# Substitutions in a nanobody against a nuclear transport factor 2 family protein

The target is a nuclear transport factor 2 family protein from Actinomycetota, or possibly one domain of it.

Target sequence: MDQIVRDVIDAVRRQDWDVVKALLHPYPHWSEPGTAIRGRRNVLARLAAGPVPGPPDFHELRDGQVYRWTSS

Starting nanobody (VHH), numbered sequentially along the chain: QWQLVESGGGLVQAGGSLRLSCTASGFTVSNYLVGWYRQTAGNEREWVAFIKSSGSTVYADSVKGRFTISRDNAKNTVYLQMNSLKPEDTAVYYCATIDDDVDYNYEPFTYWGQGTPVTVSS

Predicted structure:
Amino acid sequence: MDQIVRDVIDAVRRQDWDVVKALLHPYPHWSEPGTAIRGRRNVLARLAAGPVPGPPDFHELRDGQVYRWTSS
Amino acid sequence: QWQLVESGGGLVQAGGSLRLSCTASGFTVSNYLVGWYRQTAGNEREWVAFIKSSGSTVYADSVKGRFTISRDNAKNTVYLQMNSLKPEDTAVYYCATIDDDVDYNYEPFTYWGQGTPVTVSS
């Protein structure tokens, strides 16, 4: 598992939203079965509501921040 | 205008130490999360260390025990003390912060400095 993916999941488990926010690109593309989310604020809202996400099938970084997170 | 200016980079031998500075203008560093990232040629940036508004600190696994992030509120400056430097710490180091004070809460931006290069020779 890529380090950045583990860092995000661990921060979500700790409910450390300042760190989660810092690890996300301002305009991420986050998709899960039945859900497609754009924007850091909207992704934070999904993460705060739960459940804690599992590792994605695909992710992409821009400027060291998660830009794409895709789970099937 | 929010700005971050990094300084303190340079050439240092492995095992050496270096202190980076990140001076902010347009905002008060103690009100936001401020952090350090680094980037090697051909790779994505990676986070290094964060200091939260509370003063709590978080470190990437690769630097724990060697690097210390700190803040001087009177100088509006965040520091990265880098000890026991290794050649793999060679990178351009960037300071960053997030602005999420907007009333509409739709524009959390990441602000970046211009970077300060660090070279660790063996």
């Amino acid at each position: 598992m890529d380090q950045i993916v583990r860092d995000v999941i661990d921060a979500v488990r700790r409910q450390d939203w300042d760190v989660v926010k810092a690890l996300l690109h301002p305009y991420p593309h986050w998709s899960e079965p039945g859900t497609a989310i754009r924007g850091r604020r909207n992704v934070l809202a999904r993460l705060a509501a739960g459940p804690v996400p599992g590792p994605p099938d695909f992710h992409e970084l821009r400027d060291g921040q998660v830009y794409r997170w895709t789970s099937s | 205008q929010w700005q971050l200016v990094e300084s303190g980079g340079g050439l240092v031998q492995a095992g050496g130490s270096l202190r980076l500075s990140c001076t902010a203008s347009g905002f008060t560093v103690s009100n936001y999360l401020v952090g350090w990232y680094r980037q090697t040629a051909g790779n994505e940036r990676e986070w290094v260390a964060f200091i939260k508004s509370s003063g709590s600190t978080v470190y990437a696994d690769s630097v724990k025990g060697r690097f210390t992030i700190s803040r001087d509120n009177a100088k509006n400056t965040v520091y990265l003390q880098m000890n026991s430097l290794k050649p793999e710490d060679t990178a351009v180091y960037y300071c960053a912060t997030i602005d999420d004070d907007v009333d509409y809460n739709y524009e959390p931006f990441t602000y970046w400095g211009q970077g300060t290069p660090v070279t660790v020779s063996s």

All structures and effects described here come from computation, and none was measured by experiment.

## T110Y

The starting design is our first baseline. Its Thr110, in CDR3, hydrogen-bonds to target Gln65 and here becomes tyrosine. The variant is predicted to bind far worse and is set aside. It cannot be placed reliably on the target, so there are no new contacts to read. Tyrosine keeps a hydroxyl, but probably carries it too far out, on too large a ring, to stand in for threonine.

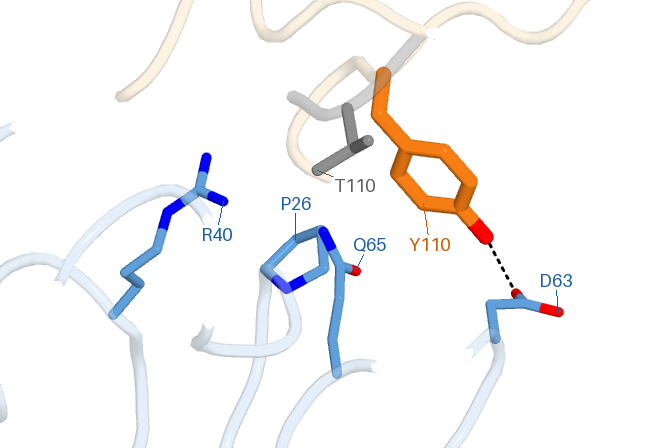
T110Y, with the old side chain in gray, the new one in orange and target Pro26, Arg40, Asp63 and Gln65 in blue. Only one of the repeated predictions is pictured each time, with dashes for its possible hydrogen bonds; only those that persist from model to model count as bonds in the text.

## N105Y

Binder Asn105, in CDR3, has no lasting contact with the target. Carrying N105Y, the nanobody is expected to bind about as well as the baseline, so asparagine stays. The tyrosine finds no partner either, and an aromatic ring presumably adds little without a surface to lie against.

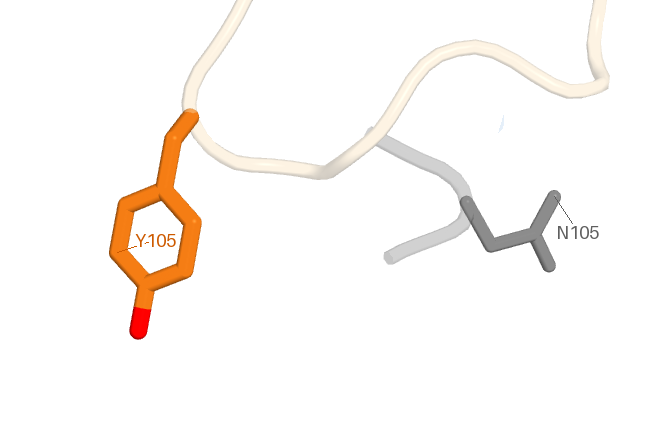
N105Y, with the old binder superimposed on the new pose and no target residue near enough to draw.

## V102D

Val102 is another CDR3 residue without a regular partner on the target. Judged against the baseline, the V102D variant's predicted hold is firmer, and the substitution is carried forward. The aspartate makes no consistent contact in this model, so contacts do not explain the gain. A negative charge may simply suit a loop lying near target Lys21, Arg40 and Arg41.

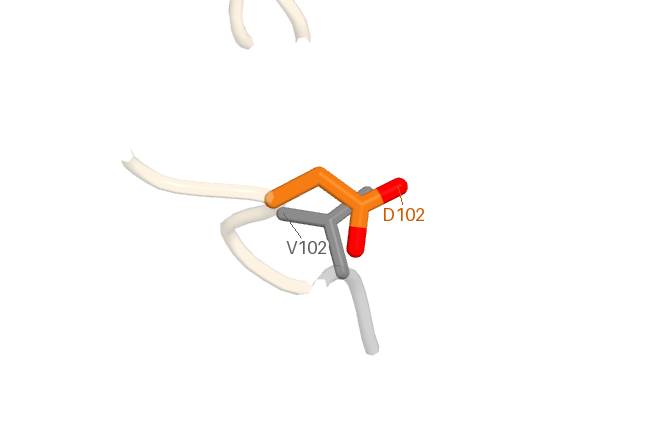
V102D, with no target residue close enough to show.

## L33Y, D99G and D103P

Binder Leu33, in CDR1, rests against Asp18 and Ala22 on a target helix. In CDR3, Asp99 grazes target Lys21 and Arg40, and Asp103 just reaches target Arg41. With these changed to tyrosine, glycine and proline, the variant is predicted to bind far worse and is dropped. No dependable binding mode emerges. The ring could crowd the helix, or the glycine and proline could reshape CDR3, but we cannot separate these effects.

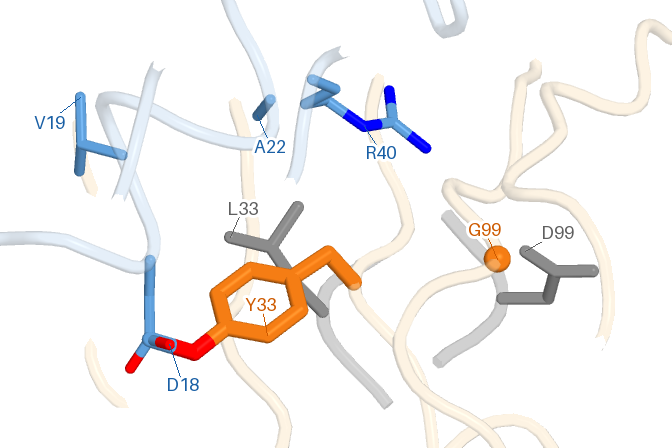
L33Y and D99G, with target Asp18, Val19, Ala22 and Arg40.

## E107Y

Glu107 in CDR3 lies against target Tyr27 and hydrogen-bonds to it. With E107Y, the nanobody is computed to be much the same binder as the baseline, which keeps its glutamate. The new tyrosine only brushes target Tyr27. Since the hydrogen bond goes at no evident cost, it is probably a minor part of the interface.

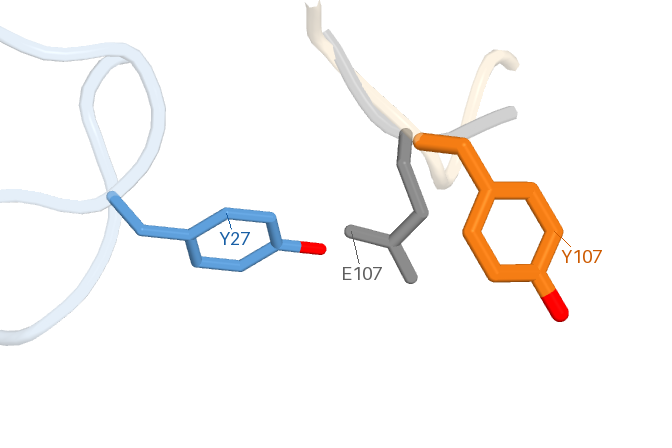
E107Y beside target Tyr27.

## D99K

Binder Asp99, in marginal contact with target Lys21 and Arg40, now has its charge reversed. The D99K variant's modelled hold is firmer than the baseline's, and it becomes the new baseline. Lys99 makes a backbone hydrogen bond to target Arg40, while binder Glu107 stops leaning on target Tyr27. Charge pairing would not suggest a lysine beside these basic residues, so I suspect the benefit lies in how the loop's main chain settles.

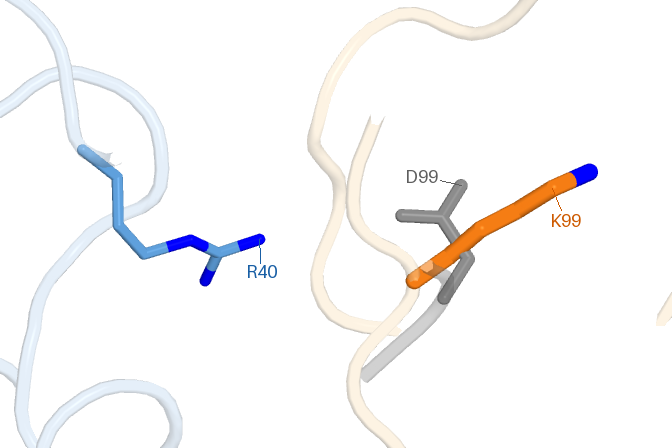
D99K beside target Arg40.

## T110M

In this baseline, binder Thr110 both hydrogen-bonds to target Gln65 and sits snugly against it. The T110M variant is predicted to bind far worse, and threonine stays. As with tyrosine, the model finds no convincing placement. Both replacements are larger and lack a hydroxyl close to the backbone, which suggests that the site needs a short polar side chain.

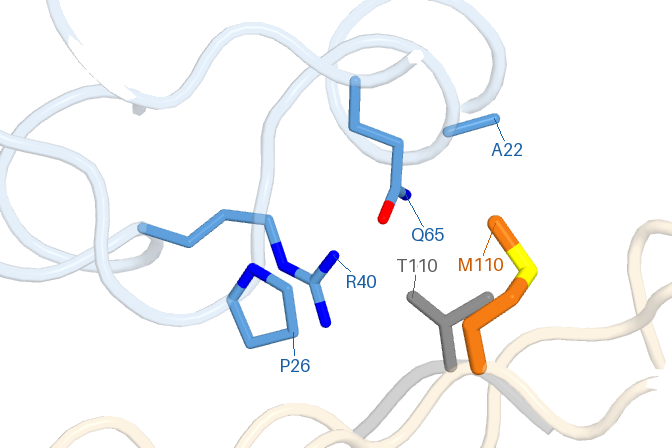
T110M, with target Ala22, Pro26, Arg40 and Gln65.

## D100G, Y104I and F109H

Three CDR3 residues change together. Asp100 forms a salt bridge with target Lys21, Tyr104 skims target Arg41, and Phe109 lightly contacts target Pro26 and Arg40. Carrying D100G, Y104I and F109H, the nanobody is predicted to be a stronger binder, and all three join the baseline.

Gly100 makes a backbone hydrogen bond to target Arg41 and His109 makes one to target Arg40, while Ile104 still only skims target Arg41. Elsewhere, binder Asp101 settles against target Lys21 and Leu44, and binder Tyr106 gains a backbone hydrogen bond to target Arg41. Binder Lys99 loses its bond to target Arg40, and binder Pro108 leaves target Tyr27. The loop appears to have reseated, perhaps helped by glycine's flexibility, though no one substitution can take the credit.

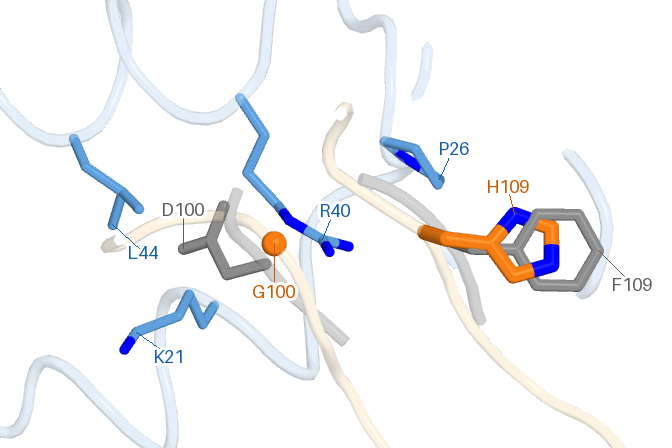
D100G and F109H, with target Lys21, Pro26, Arg40 and Leu44.

## F50Y, D101K and P108D

Phe50, in CDR2, covers target Val19, Ala22 and Leu23. Binder Asp101 contacts target Lys21, Arg40 and Leu44, with a salt bridge to that arginine and a backbone hydrogen bond to target Arg41. Binder Pro108 lies against target Pro26, Arg40 and Arg41. With F50Y, D101K and P108D, the predicted hold is far looser, and the baseline stands.

Tyr50 keeps the same neighbours and Asp108 forms a salt bridge with target Arg40, but Lys101 disengages. Binder Gly100 and Asp103 lose backbone hydrogen bonds to target Arg41, and binder Asp102 loses a salt bridge it had acquired with target Lys21. Repulsion of Lys101 by this basic patch is a plausible cause, although the variant does not isolate it.

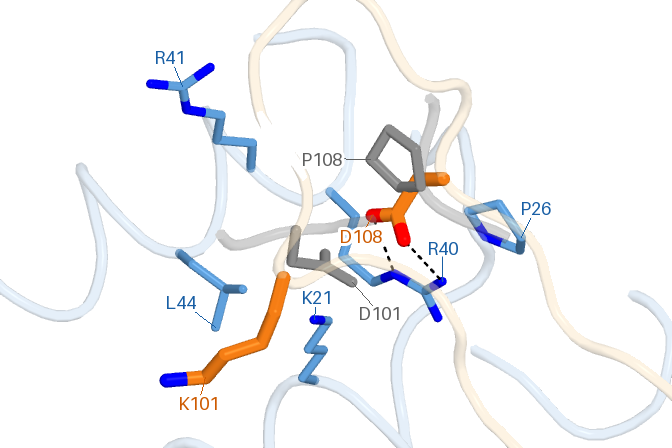
P108D and D101K, with target Lys21, Pro26, Arg40, Arg41 and Leu44.

## V34M

Val34, in CDR1, does not engage the target in any sustained way. The V34M variant is predicted to bind about equally well and is not adopted. Methionine also stays out of the interface, probably because this position usually faces the nanobody's own core.

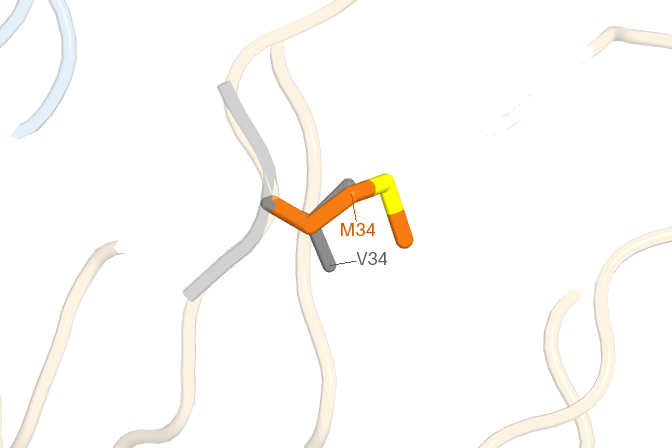
V34M, with no target residue within drawing distance.

## Y106E

Binder Tyr106 contributes a backbone hydrogen bond to target Arg41. Carrying Y106E, the nanobody is expected to be a stronger binder than the baseline, and the substitution is kept.

Glu106 itself has no persistent target contact, but the rest of CDR3 shifts. Binder Lys99 regains its backbone hydrogen bond to target Arg40, and binder Gly100 switches its own from target Arg41 to Lys21. Binder Asp101 trades its backbone bond to target Arg41 for close packing against it, and binder Pro108 comes off target Arg40. The gain therefore looks indirect, arising from loop shape or from extra negative charge near a basic surface.

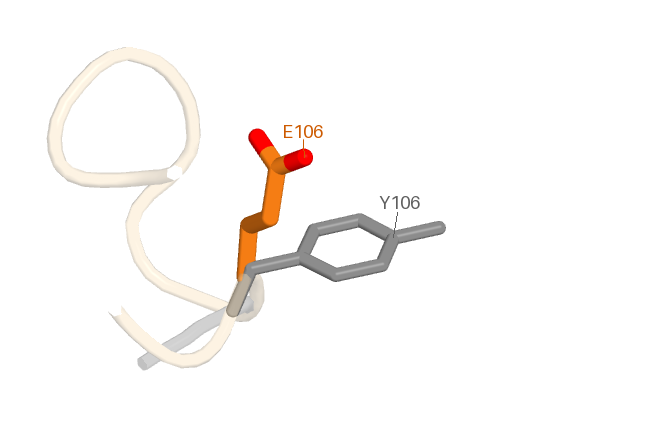
Y106E, with no target residue near enough to appear.

## K52W, D101Y and P108I

Lys52, in CDR2, forms a salt bridge with target Asp16 and lies along target Asp18. Binder Asp101 nestles among target Lys21, Arg40 and Arg41, pairing its charge with Arg40, and binder Pro108 meets target Pro26 and Tyr27. Against the baseline, the computed hold with K52W, D101Y and P108I is far looser, so none is retained. The complex has no well-defined arrangement. Replacing salt-bridging residues with bulky aromatics probably hurts, but the share of each substitution is unknown.

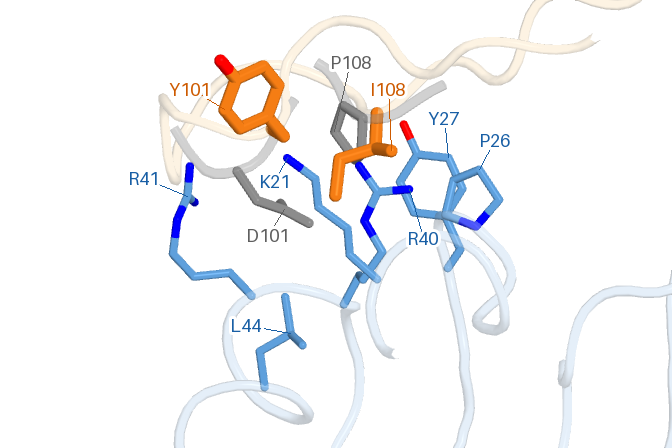
D101Y and P108I, with the variant superimposed on the earlier design's pose beside target Lys21, Pro26, Tyr27, Arg40, Arg41 and Leu44.

## G100E

Binder Gly100 makes a backbone hydrogen bond to target Lys21. The G100E variant is predicted to bind worse, and glycine stays. Glu100 does contact target Lys21 and forms a salt bridge with it, but this brings its carboxylate near that of target Asp18. Binder Asp101 gains a backbone bond to target Arg41 while losing its packing against target Lys21 and Arg40 and its salt bridge to the latter. The new ion pair apparently cannot pay for the repulsion and the disturbed neighbour.

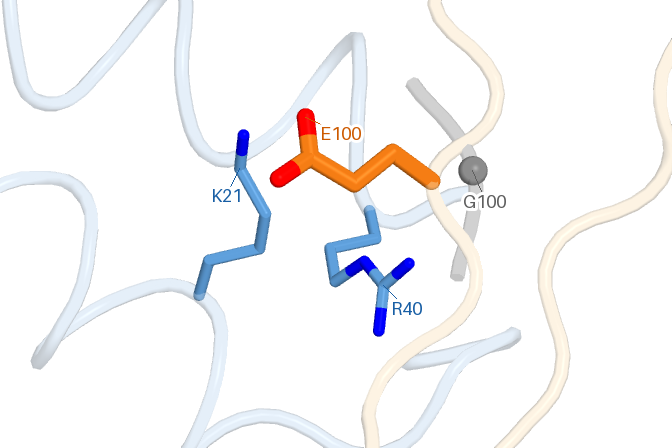
G100E, with target Lys21 and Arg40.

## L33K, E107T and P108M

Binder Leu33 sits on target Asp18 and Ala22, binder Glu107 hydrogen-bonds to target Tyr27, and binder Pro108 rests on target Pro26 and Tyr27. With L33K, E107T and P108M, the nanobody is predicted to be a far weaker binder, and the baseline is unchanged. Its position on the target is too uncertain to assign contacts. Burying a charge at position 33 or losing proline's constraint on the loop could each contribute.

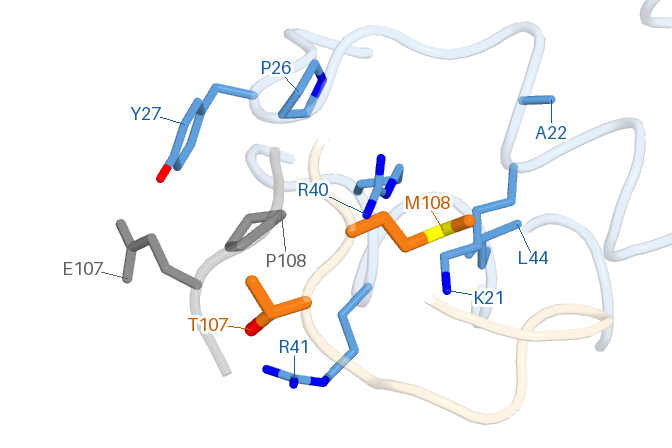
P108M and E107T, with the variant overlaid on the earlier design's pose near target residues including Pro26, Tyr27, Arg40 and Arg41.

## K52I

Binder Lys52, which pairs with target Asp16 and contacts target Asp18, is now changed alone. The K52I variant's modelled hold is far looser than the baseline's, so lysine is retained. Ile52 lies against target Asp18 and Ala22, the salt bridge is gone, and the nanobody docks differently. This suggests that the ion pair helps set the binding orientation, which a hydrophobic side chain would do less specifically.

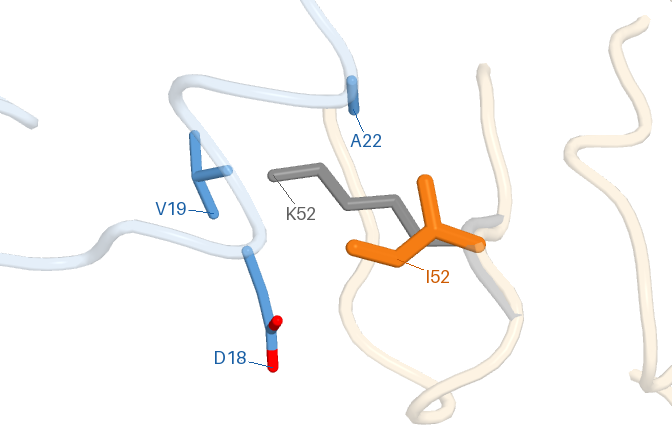
K52I, with the old binder superimposed on the new pose and target Asp18, Val19 and Ala22 shown.

## F50Y

Binder Phe50 covers the hydrophobic helix face formed by target Val19, Ala22 and Leu23, and F50Y on its own adds just a hydroxyl. The variant is predicted to bind worse and is not kept. Tyr50 touches the same residues, so the contacts offer no explanation. Most likely the hydroxyl gives up water without finding a hydrogen-bond partner. The loss is smaller than when D101K and P108D came with it, implying that one or both of those added to the cost.

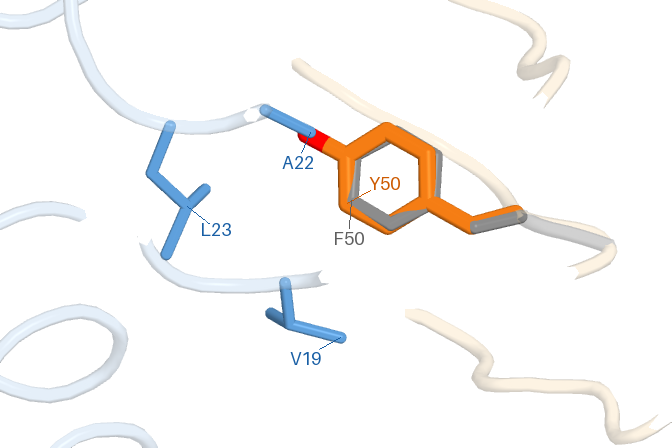
F50Y, with target Val19, Ala22 and Leu23.

## D101W

Binder Asp101 fits among target Lys21, Arg40 and Arg41 and forms a salt bridge with Arg40. Carrying D101W, the nanobody is computed to be a far weaker binder, and aspartate stays. Trp101 lies against target Asp18 and Lys21 and no longer engages either arginine, while binder Gly100 loses its backbone bond to target Lys21. The site seems to need a small acidic residue, in keeping with the combined variants that put lysine or tyrosine here.

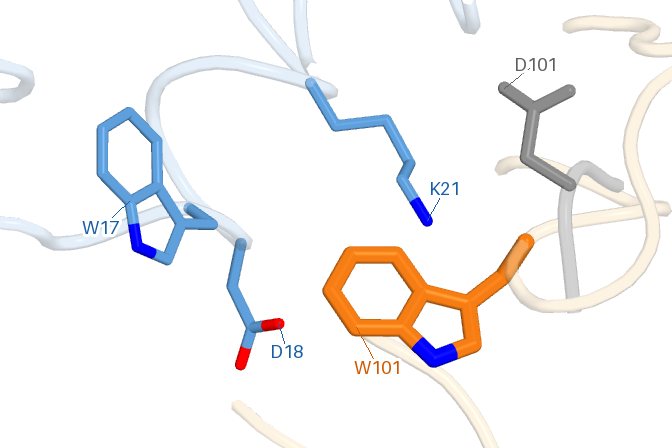
D101W, with the old binder overlaid on the new pose and target Trp17, Asp18 and Lys21 shown.

## K99D

Binder Lys99 makes a backbone hydrogen bond to target Arg40, and K99D restores the starting residue. Judged against the baseline, the predicted hold is far looser, so lysine remains. Asp99 only grazes target Lys21 and Arg40. Binder Gly100 loses its bond to target Lys21 and binder Asp101 comes away from target Arg41, although framework Glu44 gains a hydrogen bond to the backbone of target Asp63. Both directions of this exchange favor lysine, perhaps because it steadies an otherwise very acidic loop.

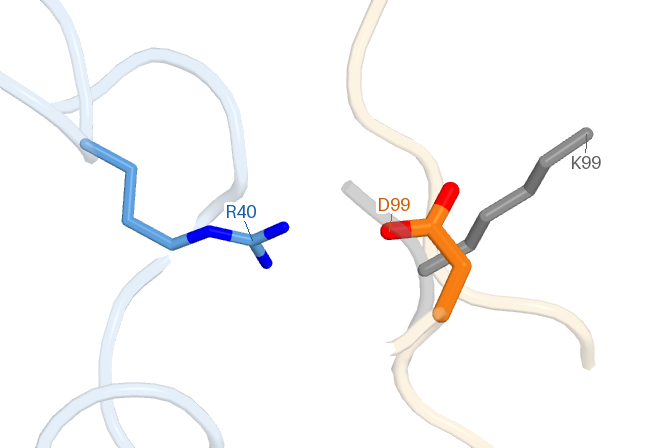
K99D beside target Arg40.

## The resulting design

The best design carries D99K, D100G, V102D, Y104I, Y106E and F109H, all in CDR3. It is predicted to bind far better than the starting nanobody, and its interface is modelled with confidence.

Final sequence: QWQLVESGGGLVQAGGSLRLSCTASGFTVSNYLVGWYRQTAGNEREWVAFIKSSGSTVYADSVKGRFTISRDNAKNTVYLQMNSLKPEDTAVYYCATIKGDDDINEEPHTYWGQGTPVTVSS

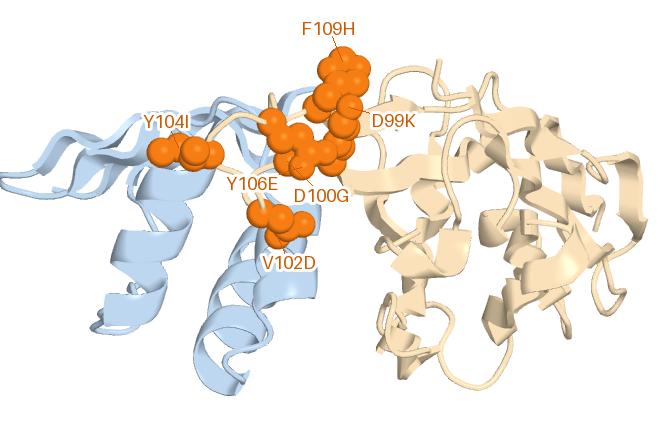
The whole final complex, with the target in pale blue, the binder in pale orange and side chains that differ from the start as orange spheres.

## What this target wants from a binder

The predictions favor hydrophobic cover for the target helix bearing Val19, Ala22 and Leu23, supplied by binder Leu33, Trp47, Phe50, Val58 and Ile98, with phenylalanine preferred to tyrosine at 50. Around it they favor polar anchors: binder Lys52 for the salt bridge to target Asp16, and the short, hydroxyl-bearing binder Thr110 for target Gln65. The framework also contributes, though these positions were never varied. Its Tyr37 hydrogen-bonds to the backbone of target Ala22 and its Trp47 to target Asp7, while its Glu44 meets target Leu61 and its Arg45 and Trp112 meet target Asp63.

At the target's basic patch of Lys21, Arg40 and Arg41, the predictions favor an acidic CDR3 whose main chain can come close. Binder Asp101 and Asp102 provide the salt bridges, and binder Lys99, Gly100 and Asp103 the backbone hydrogen bonds. Charge alone is a poor guide, since lysine does better than aspartate at 99 and glycine better than glutamate at 100.

The changes to avoid are larger side chains at binder position 110, loss of the positive charge at 52, and bulk in place of the aspartate at 101. Binder Leu33 and Pro108 are prudent to keep, although they were replaced only in combinations. Tyrosine at 105 or 107 and methionine at 34 bring no predicted benefit.